The target is a DUF3194 domain-containing protein from the TACK group of archaea. Its binding site spans helices and exposed β-strand edges, which a 71-residue minibinder meets with strands of its own.

Target sequence: MTKDTFTDKLIEELCVLAEKTIRSYIFSKFSISDILYFNITVDAHLLDDGQLTFDVNVELTLHPKFSQNDVEAVINEAVEKCFKELDKRMSNVEFM

Starting binder: EEEEEEEEEEINGYTYVVTREVELEDEDGETHVRFSDTYRLIEPNDNEPPLTVTVTMTYVYDKRGRRRRRR

The predicted pose of the binder on its target:
Amino acid sequence: MTKDTFTDKLIEELCVLAEKTIRSYIFSKFSISDILYFNITVDAHLLDDGQLTFDVNVELTLHPKFSQNDVEAVINEAVEKCFKELDKRMSNVEFM
Amino acid sequence: EEEEEEEEEEINGYTYVVTREVELEDEDGETHVRFSDTYRLIEPNDNEPPLTVTVTMTYVYDKRGRRRRRR
């Protein structure tokens, strides 16, 4: 096991987990028939100082019966849930 | 560069084009991974003028795996 905190494989795993978590949450909150377009982009960047930055972008085009504020809140919840899942995965990483 | 997959997926009688893109770059001690999933309805309903909402959030994990949200 390497002593590096963020290996390429772990970073890839975190991106997959983030995308899956957001997708699952959005589909649990909106009927698929209301979704016209849905994009999730998870962009992870490991910096020279060892910090790992995640830029998460979610774009959702829906049936107009929803208000922008309500949709934005659901997306925020999805992203918060994804980072809670990433935190759980991080707790299984051995920081030596 | 990277792989891009495109396939049709049927969900509750609606057909979507699903595109999955993965990019991996490792240069100068920096690693960059980007995942992008797109679902687009093939047969949109004409009487549904759309609402589009976009949210962007940035979070940072330090060397010990502790998270901070960038404001």
């Amino acid at each position: 096991m390497t002593k590096d905190t963020f290996t390429d494989k772990l970073i890839e795993e975190l991106c997959v987990l983030a995308e899956k978590t957001i997708r699952s949450y959005i589909f649990s909150k909106f009927s698929i028939s209301d979704i016209l377009y849905f994009n999730i982009t998870v962009d992870a960047h490991l910096l020279d100082d060892g910090q790992l930055t995640f830029d998460v972008n979610v774009e959702l085009t829906l049936h107009p019966k929803f208000s922008q504020n309500d949709v934005e809140a659901v997306i925020n919840e999805a992203v918060e849930k994804c980072f809670k899942e990433l935190d759980k995965r991080m707790s299984n990483v051995e920081f030596m | 560069e990277e792989e891009e997959e495109e396939e049709e997926e049927e969900i509750n009688g609606y057909t979507y084009v699903v595109t999955r893109e993965v990019e991996l770059e490792d240069e100068d001690g920096e690693t960059h991974v980007r995942f992008s999933d797109t679902y687009r309805l093939i047969e949109p309903n004409d009487n549904e003028p759309p609402l589009t909402v976009t949210v962007t959030m940035t979070y940072v994990y330090d060397k010990r795996g502790r998270r901070r949200r960038r404001r």

All structures and outcomes here are model predictions, and experiments might disagree. Each candidate changes the binder and is compared with the baseline, the best design so far.

## Candidate 1

Problem: Binder Val33 touches target Ile11, Glu12 and Cys15, and binder Tyr59 touches Phe83. Binder Leu24 and Arg64 only graze the target. Is predicted binding preserved, improved or reduced following L24H/V33T/Y59I/R64Y?

Solution: Preserved. Thr33 loses the side-chain contacts, while Ile59 touches target Phe54 and Phe83. Both keep their backbone hydrogen bonds, which may explain the tolerance.

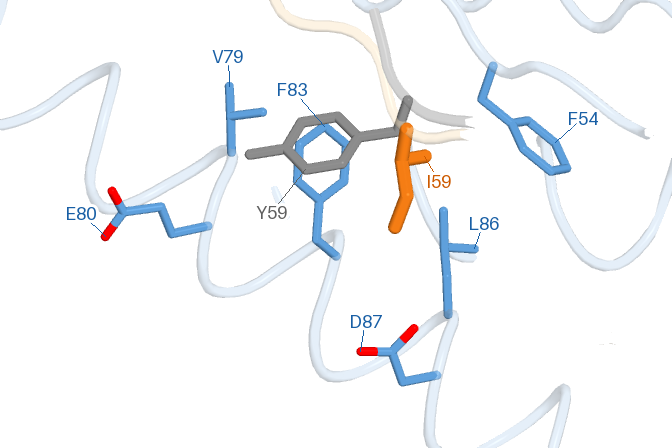
Y59I near target Phe54 and Phe83, with the old side chain gray, the new one orange and target residues blue. The close-ups each come from a single predicted structure, whose polar contacts are dashed; the text counts only contacts that most of the models share.

## Candidate 2

Problem: Binder Arg34 forms a salt bridge with target Asp43 and touches Thr41; binder Leu24 grazes Glu12. Would L24P/R34P be expected to outcompete the baseline?

Solution: No, plausibly it would lose. The bridge disappears, and neighbouring binder residues lose contacts. Proline lacks a backbone NH and suits strands poorly, so either change could disturb the sheet.

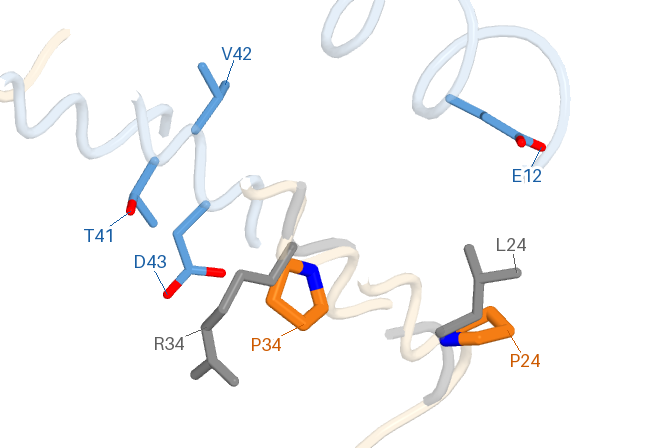
R34P/L24P with target Glu12, Thr41 and Asp43.

## Candidate 3

Problem: Binder Phe35 touches target Cys15 and Val16, and binder Leu51 meets Phe66, Ser67 and Gln68. Binder Thr52 hydrogen-bonds to target Thr61, and binder Arg67 pairs with Asp87. Is F35Y/L51Y/T52A/R67G predicted to bind more strongly?

Solution: No, it appears comparable. Tyr35 reaches target Glu19 and Tyr51 hydrogen-bonds to the Phe66 backbone, perhaps offsetting the polar links lost at binder positions 52 and 67.

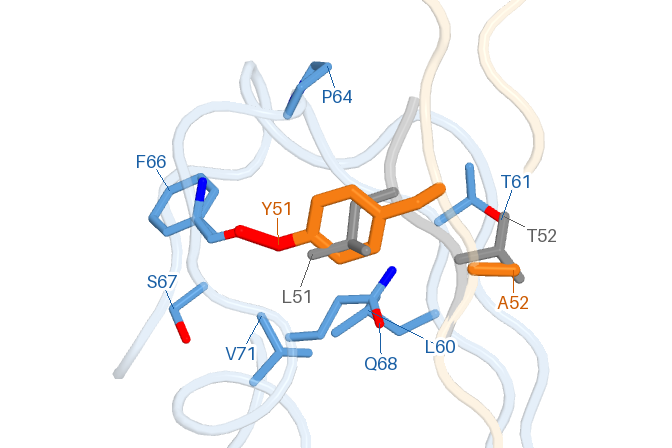
L51Y/T52A with target Thr61, Pro64, Phe66 and Gln68.

## Candidate 4

Problem: Binder Thr31 hydrogen-bonds to target Asp8 and touches Ile11 and Leu46. What is the predicted binding outcome of T31V?

Solution: Unchanged binding. Valine has threonine's shape without its hydroxyl and touches the same residues, suggesting that the Asp8 hydrogen bond is dispensable.

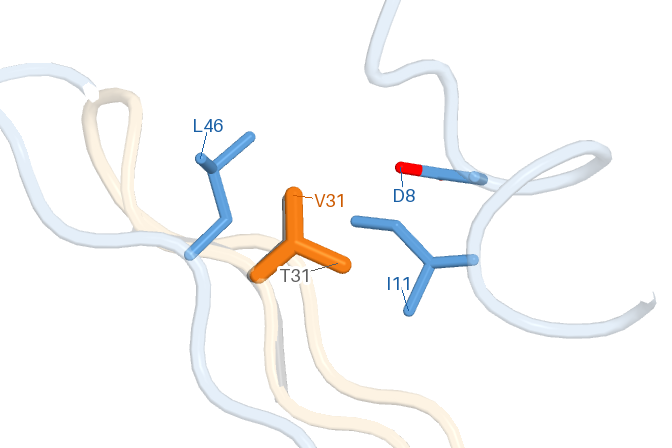
T31V with target Asp8, Ile11 and Leu46.

## Candidate 5

Problem: Binder Asp26 and Glu30 sit near like charges, target Asp8 and Asp48, and Glu30 hydrogen-bonds to His45. Binder Tyr14 touches target Ser33, while binder Ser36 hydrogen-bonds to Asn39 and Thr41. How does modelled binding respond to Y14F/D26N/E30K/S36D?

Solution: It is preserved. Asn26 hydrogen-bonds to target Asp8, Phe14 adds Ile32, and Asp36 keeps serine's partners. Lys30 loses most contact, possibly cancelling any relief from repulsion.

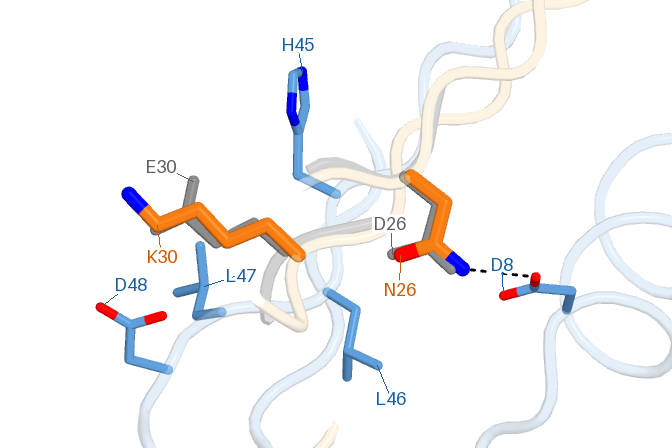
E30K/D26N with target Asp8, His45 and Asp48.

## Candidate 6

Problem: Binder Arg64, in a loop, brushes target Phe95. Would R64V be expected to outcompete the baseline?

Solution: Plausibly not; they look evenly matched. Valine is just as peripheral, so this position probably contributes little.

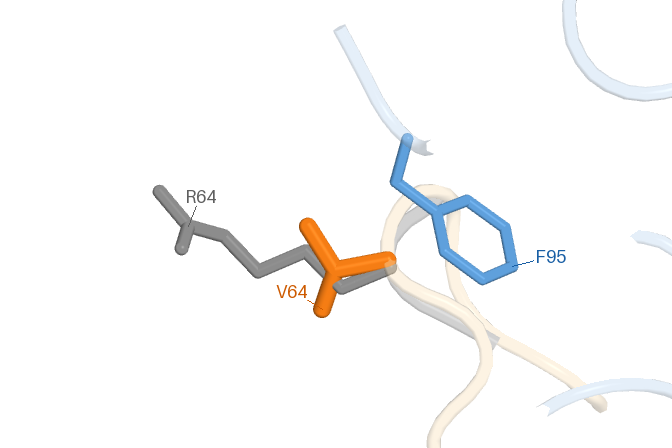
R64V with target Phe95.

## Candidate 7

Problem: Binder Lys63 touches target Gly50, and its backbone hydrogen-bonds to Thr5. Is K63A predicted to bind more strongly?

Solution: No, it appears comparable. Ala63 still meets target Gly50 but loses the Thr5 bond, suggesting that neither this bond nor the long side chain matters much.

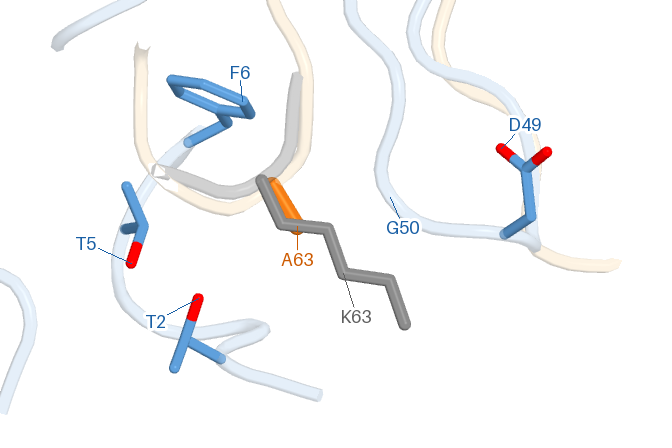
K63A with target Thr5 and Gly50.

## Candidate 8

Problem: Binder Arg40 lies against target Tyr37, and binder Tyr59 against Phe83. Characterise the predicted outcome of R40Q/Y59M.

Solution: Unchanged binding. Gln40 and Met59 keep those partners. As with isoleucine earlier, a nonaromatic hydrophobic side chain seems sufficient at position 59.

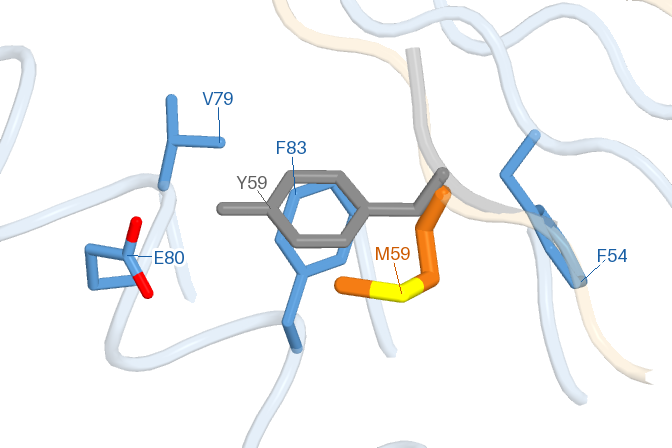
Y59M with target Phe54 and Phe83.

## Candidate 9

Problem: Binder His32 touches target Asp43 and His45, hydrogen-bonding to the former. Is predicted binding preserved, improved or reduced following H32Q?

Solution: Preserved. Glutamine's amide hydrogen-bonds to both. The added bond may bring little because water competes for such polar groups.

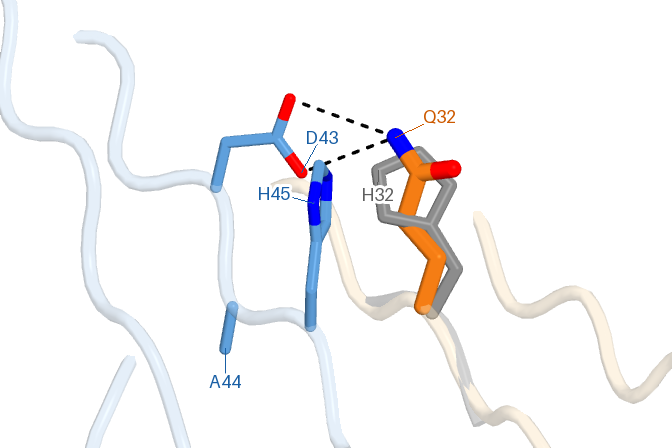
H32Q with target Asp43 and His45.

## Candidate 10

Problem: Binder Tyr16 rests against target Ile32 and hydrogen-bonds to the backbones of Ile32 and Ile35. Would Y16D be expected to outcompete the baseline?

Solution: Plausibly not; they look evenly matched. Asp16 makes no lasting contact, and binder Ile11 and Tyr14 lose theirs. A new salt bridge from binder Arg20 to target Glu19 may help compensate.

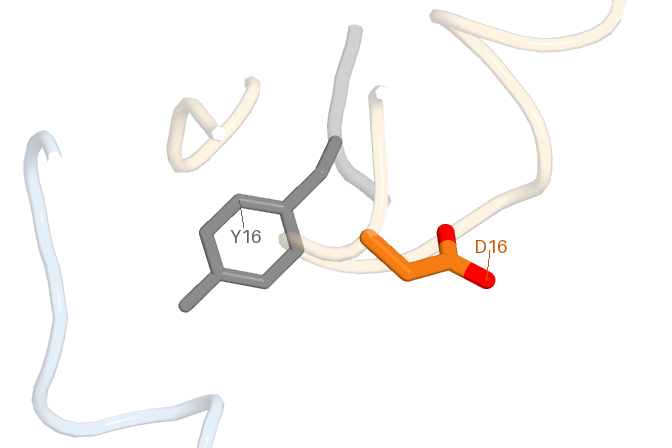
Y16D, with the old binder laid onto the new pose and no target residue close enough to draw.

## Candidate 11

Problem: Binder Arg34 pairs with target Asp43. Binder Asn12, Glu48 and Leu51 touch target Ile32, Pro64 and the Phe66–Gln68 stretch, respectively. Is N12Q/R34A/E48D/L51M predicted to bind more strongly?

Solution: No, it appears comparable. Ala34 gives up the salt bridge, while the other replacements keep their partners. Candidate 2's setback therefore probably owes more to proline than to the missing bridge.

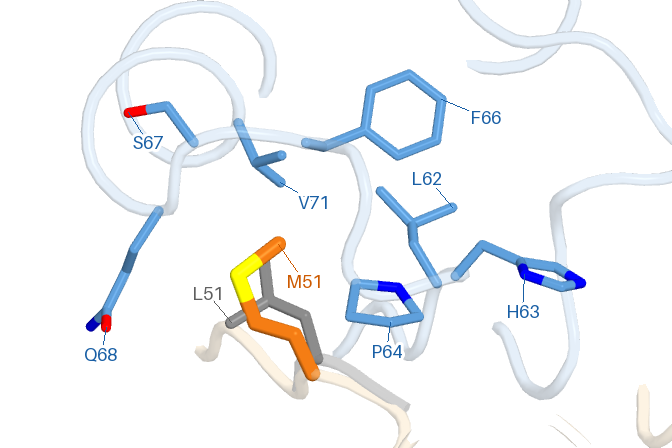
L51M with target Phe66, Ser67 and Gln68.

## Candidate 12

Problem: Binder Asp37 lies against the like-charged target Glu19. Binder Tyr16 meets target Ile32 and Ile35, binder Phe35 meets Cys15 and Val16, and binder Ile42 has no lasting contact. What is the predicted outcome of Y16F/F35Y/D37L/I42Y?

Solution: Improved binding, and this becomes the baseline. Leu37 lies along target Glu19 and Arg23, and Tyr35 adds Glu19. Phe16 trades hydrogen bonds for nonpolar contact with Ile32 and Ile35; Tyr42 stays clear. Replacing a repelled charge with a hydrophobic side chain is a plausible cause, though no change is isolated.

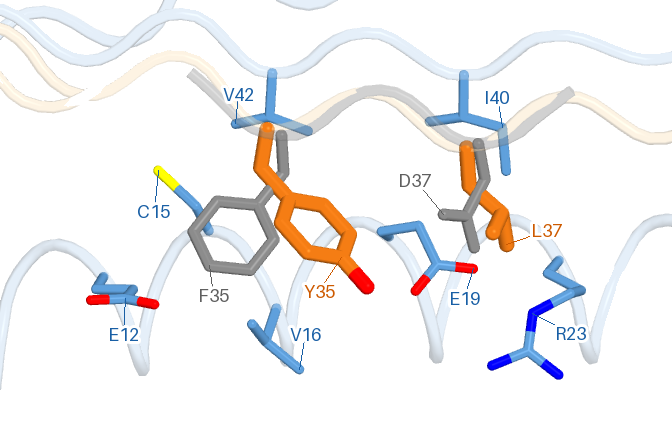
F35Y/D37L with target Cys15, Val16, Glu19 and Arg23.

## Candidate 13

Problem: Binder Val33 nestles against target Ile11, Glu12 and Cys15, while binder Thr52 hydrogen-bonds to Thr61. How does modelled binding respond to V33R/T52I?

Solution: It is reduced. Arg33 gains a salt bridge to target Asp8 but leaves Glu12 and Cys15, and binder Thr31 loses its Asp8 bond. Ile52 touches Thr61 without hydrogen-bonding. Since Thr33 and Ala52 were tolerated, added bulk is a likelier cause than lost contacts.

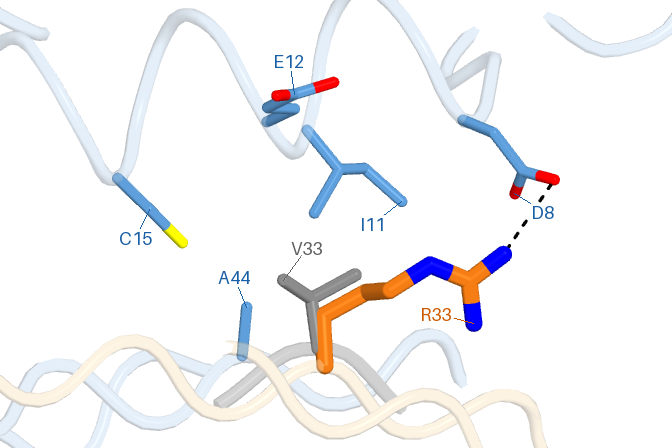
V33R with target Asp8, Ile11, Glu12 and Cys15.

## Candidate 14

Problem: Binder Glu30 touches target Leu47 and Asp48, and binder Leu51 touches Phe66 and Gln68. Would E30S/L51I be expected to outcompete the baseline?

Solution: No, plausibly it would lose. Ser30 scarcely reaches the target, and Ile51 leaves Gln68 for Leu62 and Pro64. Lys30 lost contact without evident harm, while Tyr51 and Met51 kept Gln68, so isoleucine's branching near the backbone may be responsible.

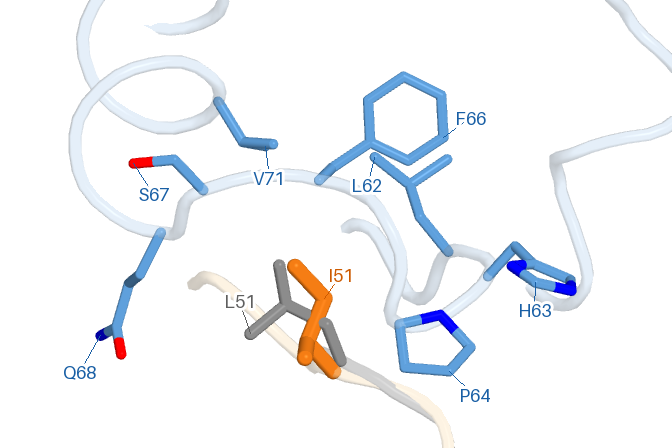
L51I with target Leu62, Pro64, Phe66 and Gln68.

## Candidate 15

Problem: Binder Met57 pairs its backbone with target Val56 and touches Asn76 and Val79. Is M57I predicted to bind more strongly?

Solution: Yes, it appears to, and it becomes the baseline. Ile57 keeps the pairing and Val79 but leaves Asn76. Binder Tyr61 gains contact with target Leu86 and a hydrogen bond to the Asp87 backbone. Isoleucine favors strands and may seat this one better.

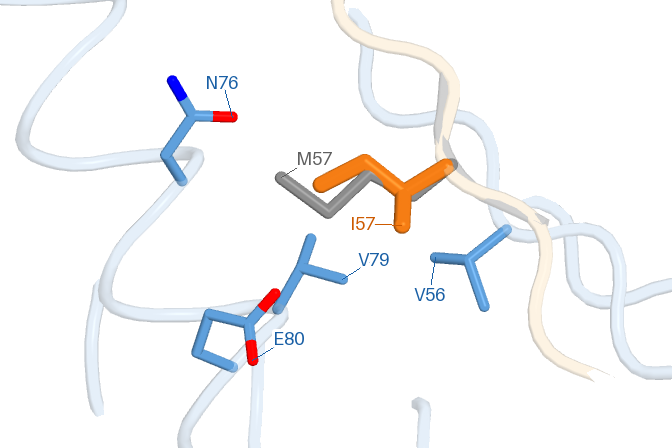
M57I with target Val56, Asn76 and Val79.

## Candidate 16

Problem: Binder Thr56 hydrogen-bonds to target Asn57, and binder Thr58 to Asp55. Characterise the predicted outcome of T56N/T58A.

Solution: Improved binding, so both changes are kept. Asn56 hydrogen-bonds to target Asp55 and the Val56 backbone, while Ala58 still touches Asp55. Binder Tyr35 also gains a hydrogen bond to Glu19. Alanine may leave room for asparagine's amide, but their contributions cannot be separated.

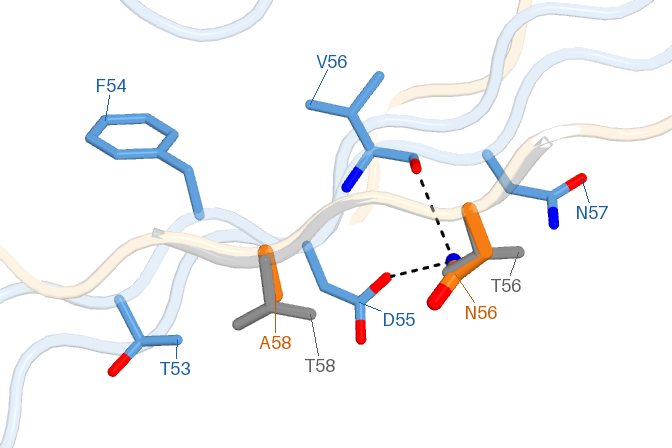
T56N/T58A with target Asp55, Val56 and Asn57.

## What the target wants

Candidate 16 is the best design, carrying Y16F/F35Y/D37L/I42Y/T56N/M57I/T58A. Its predicted binding is far better than the starting binder's, and its modelled interface is confident.

Final binder: EEEEEEEEEEINGYTFVVTREVELEDEDGETHVRYSLTYRLYEPNDNEPPLTVTVNIAYVYDKRGRRRRRR

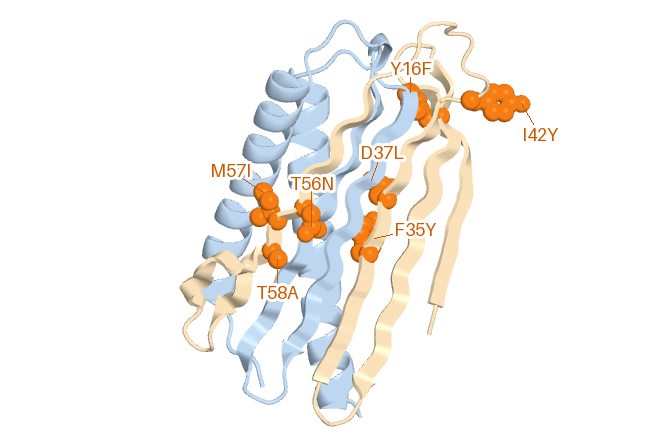
The final complex, with the target pale blue, the binder pale orange and changed side chains as orange spheres.

The predictions favor binder strands, around positions 31–41 and 51–61, that pair with the target's strand edges and lay mostly hydrophobic side chains against its helices. On one side, that means a compact residue at binder position 33, an aromatic at 35 and leucine at 37, beside target Glu19. On the other, it means leucine or a tolerated substitute at 51, isoleucine at 57 against target Val79, and a hydrophobic residue at 59 against Phe83. Binder Val53, Val55 and Tyr61 also make contact, but are untested. Asparagine at 56 with alanine at 58 suits target Asp55.

Peripheral loop residues and individual salt bridges appear to matter less. The predictions caution against strand prolines and, more tentatively because the changes come in groups, against an acid at 37, bulky arginine at 33, and isoleucine at 51 or 52.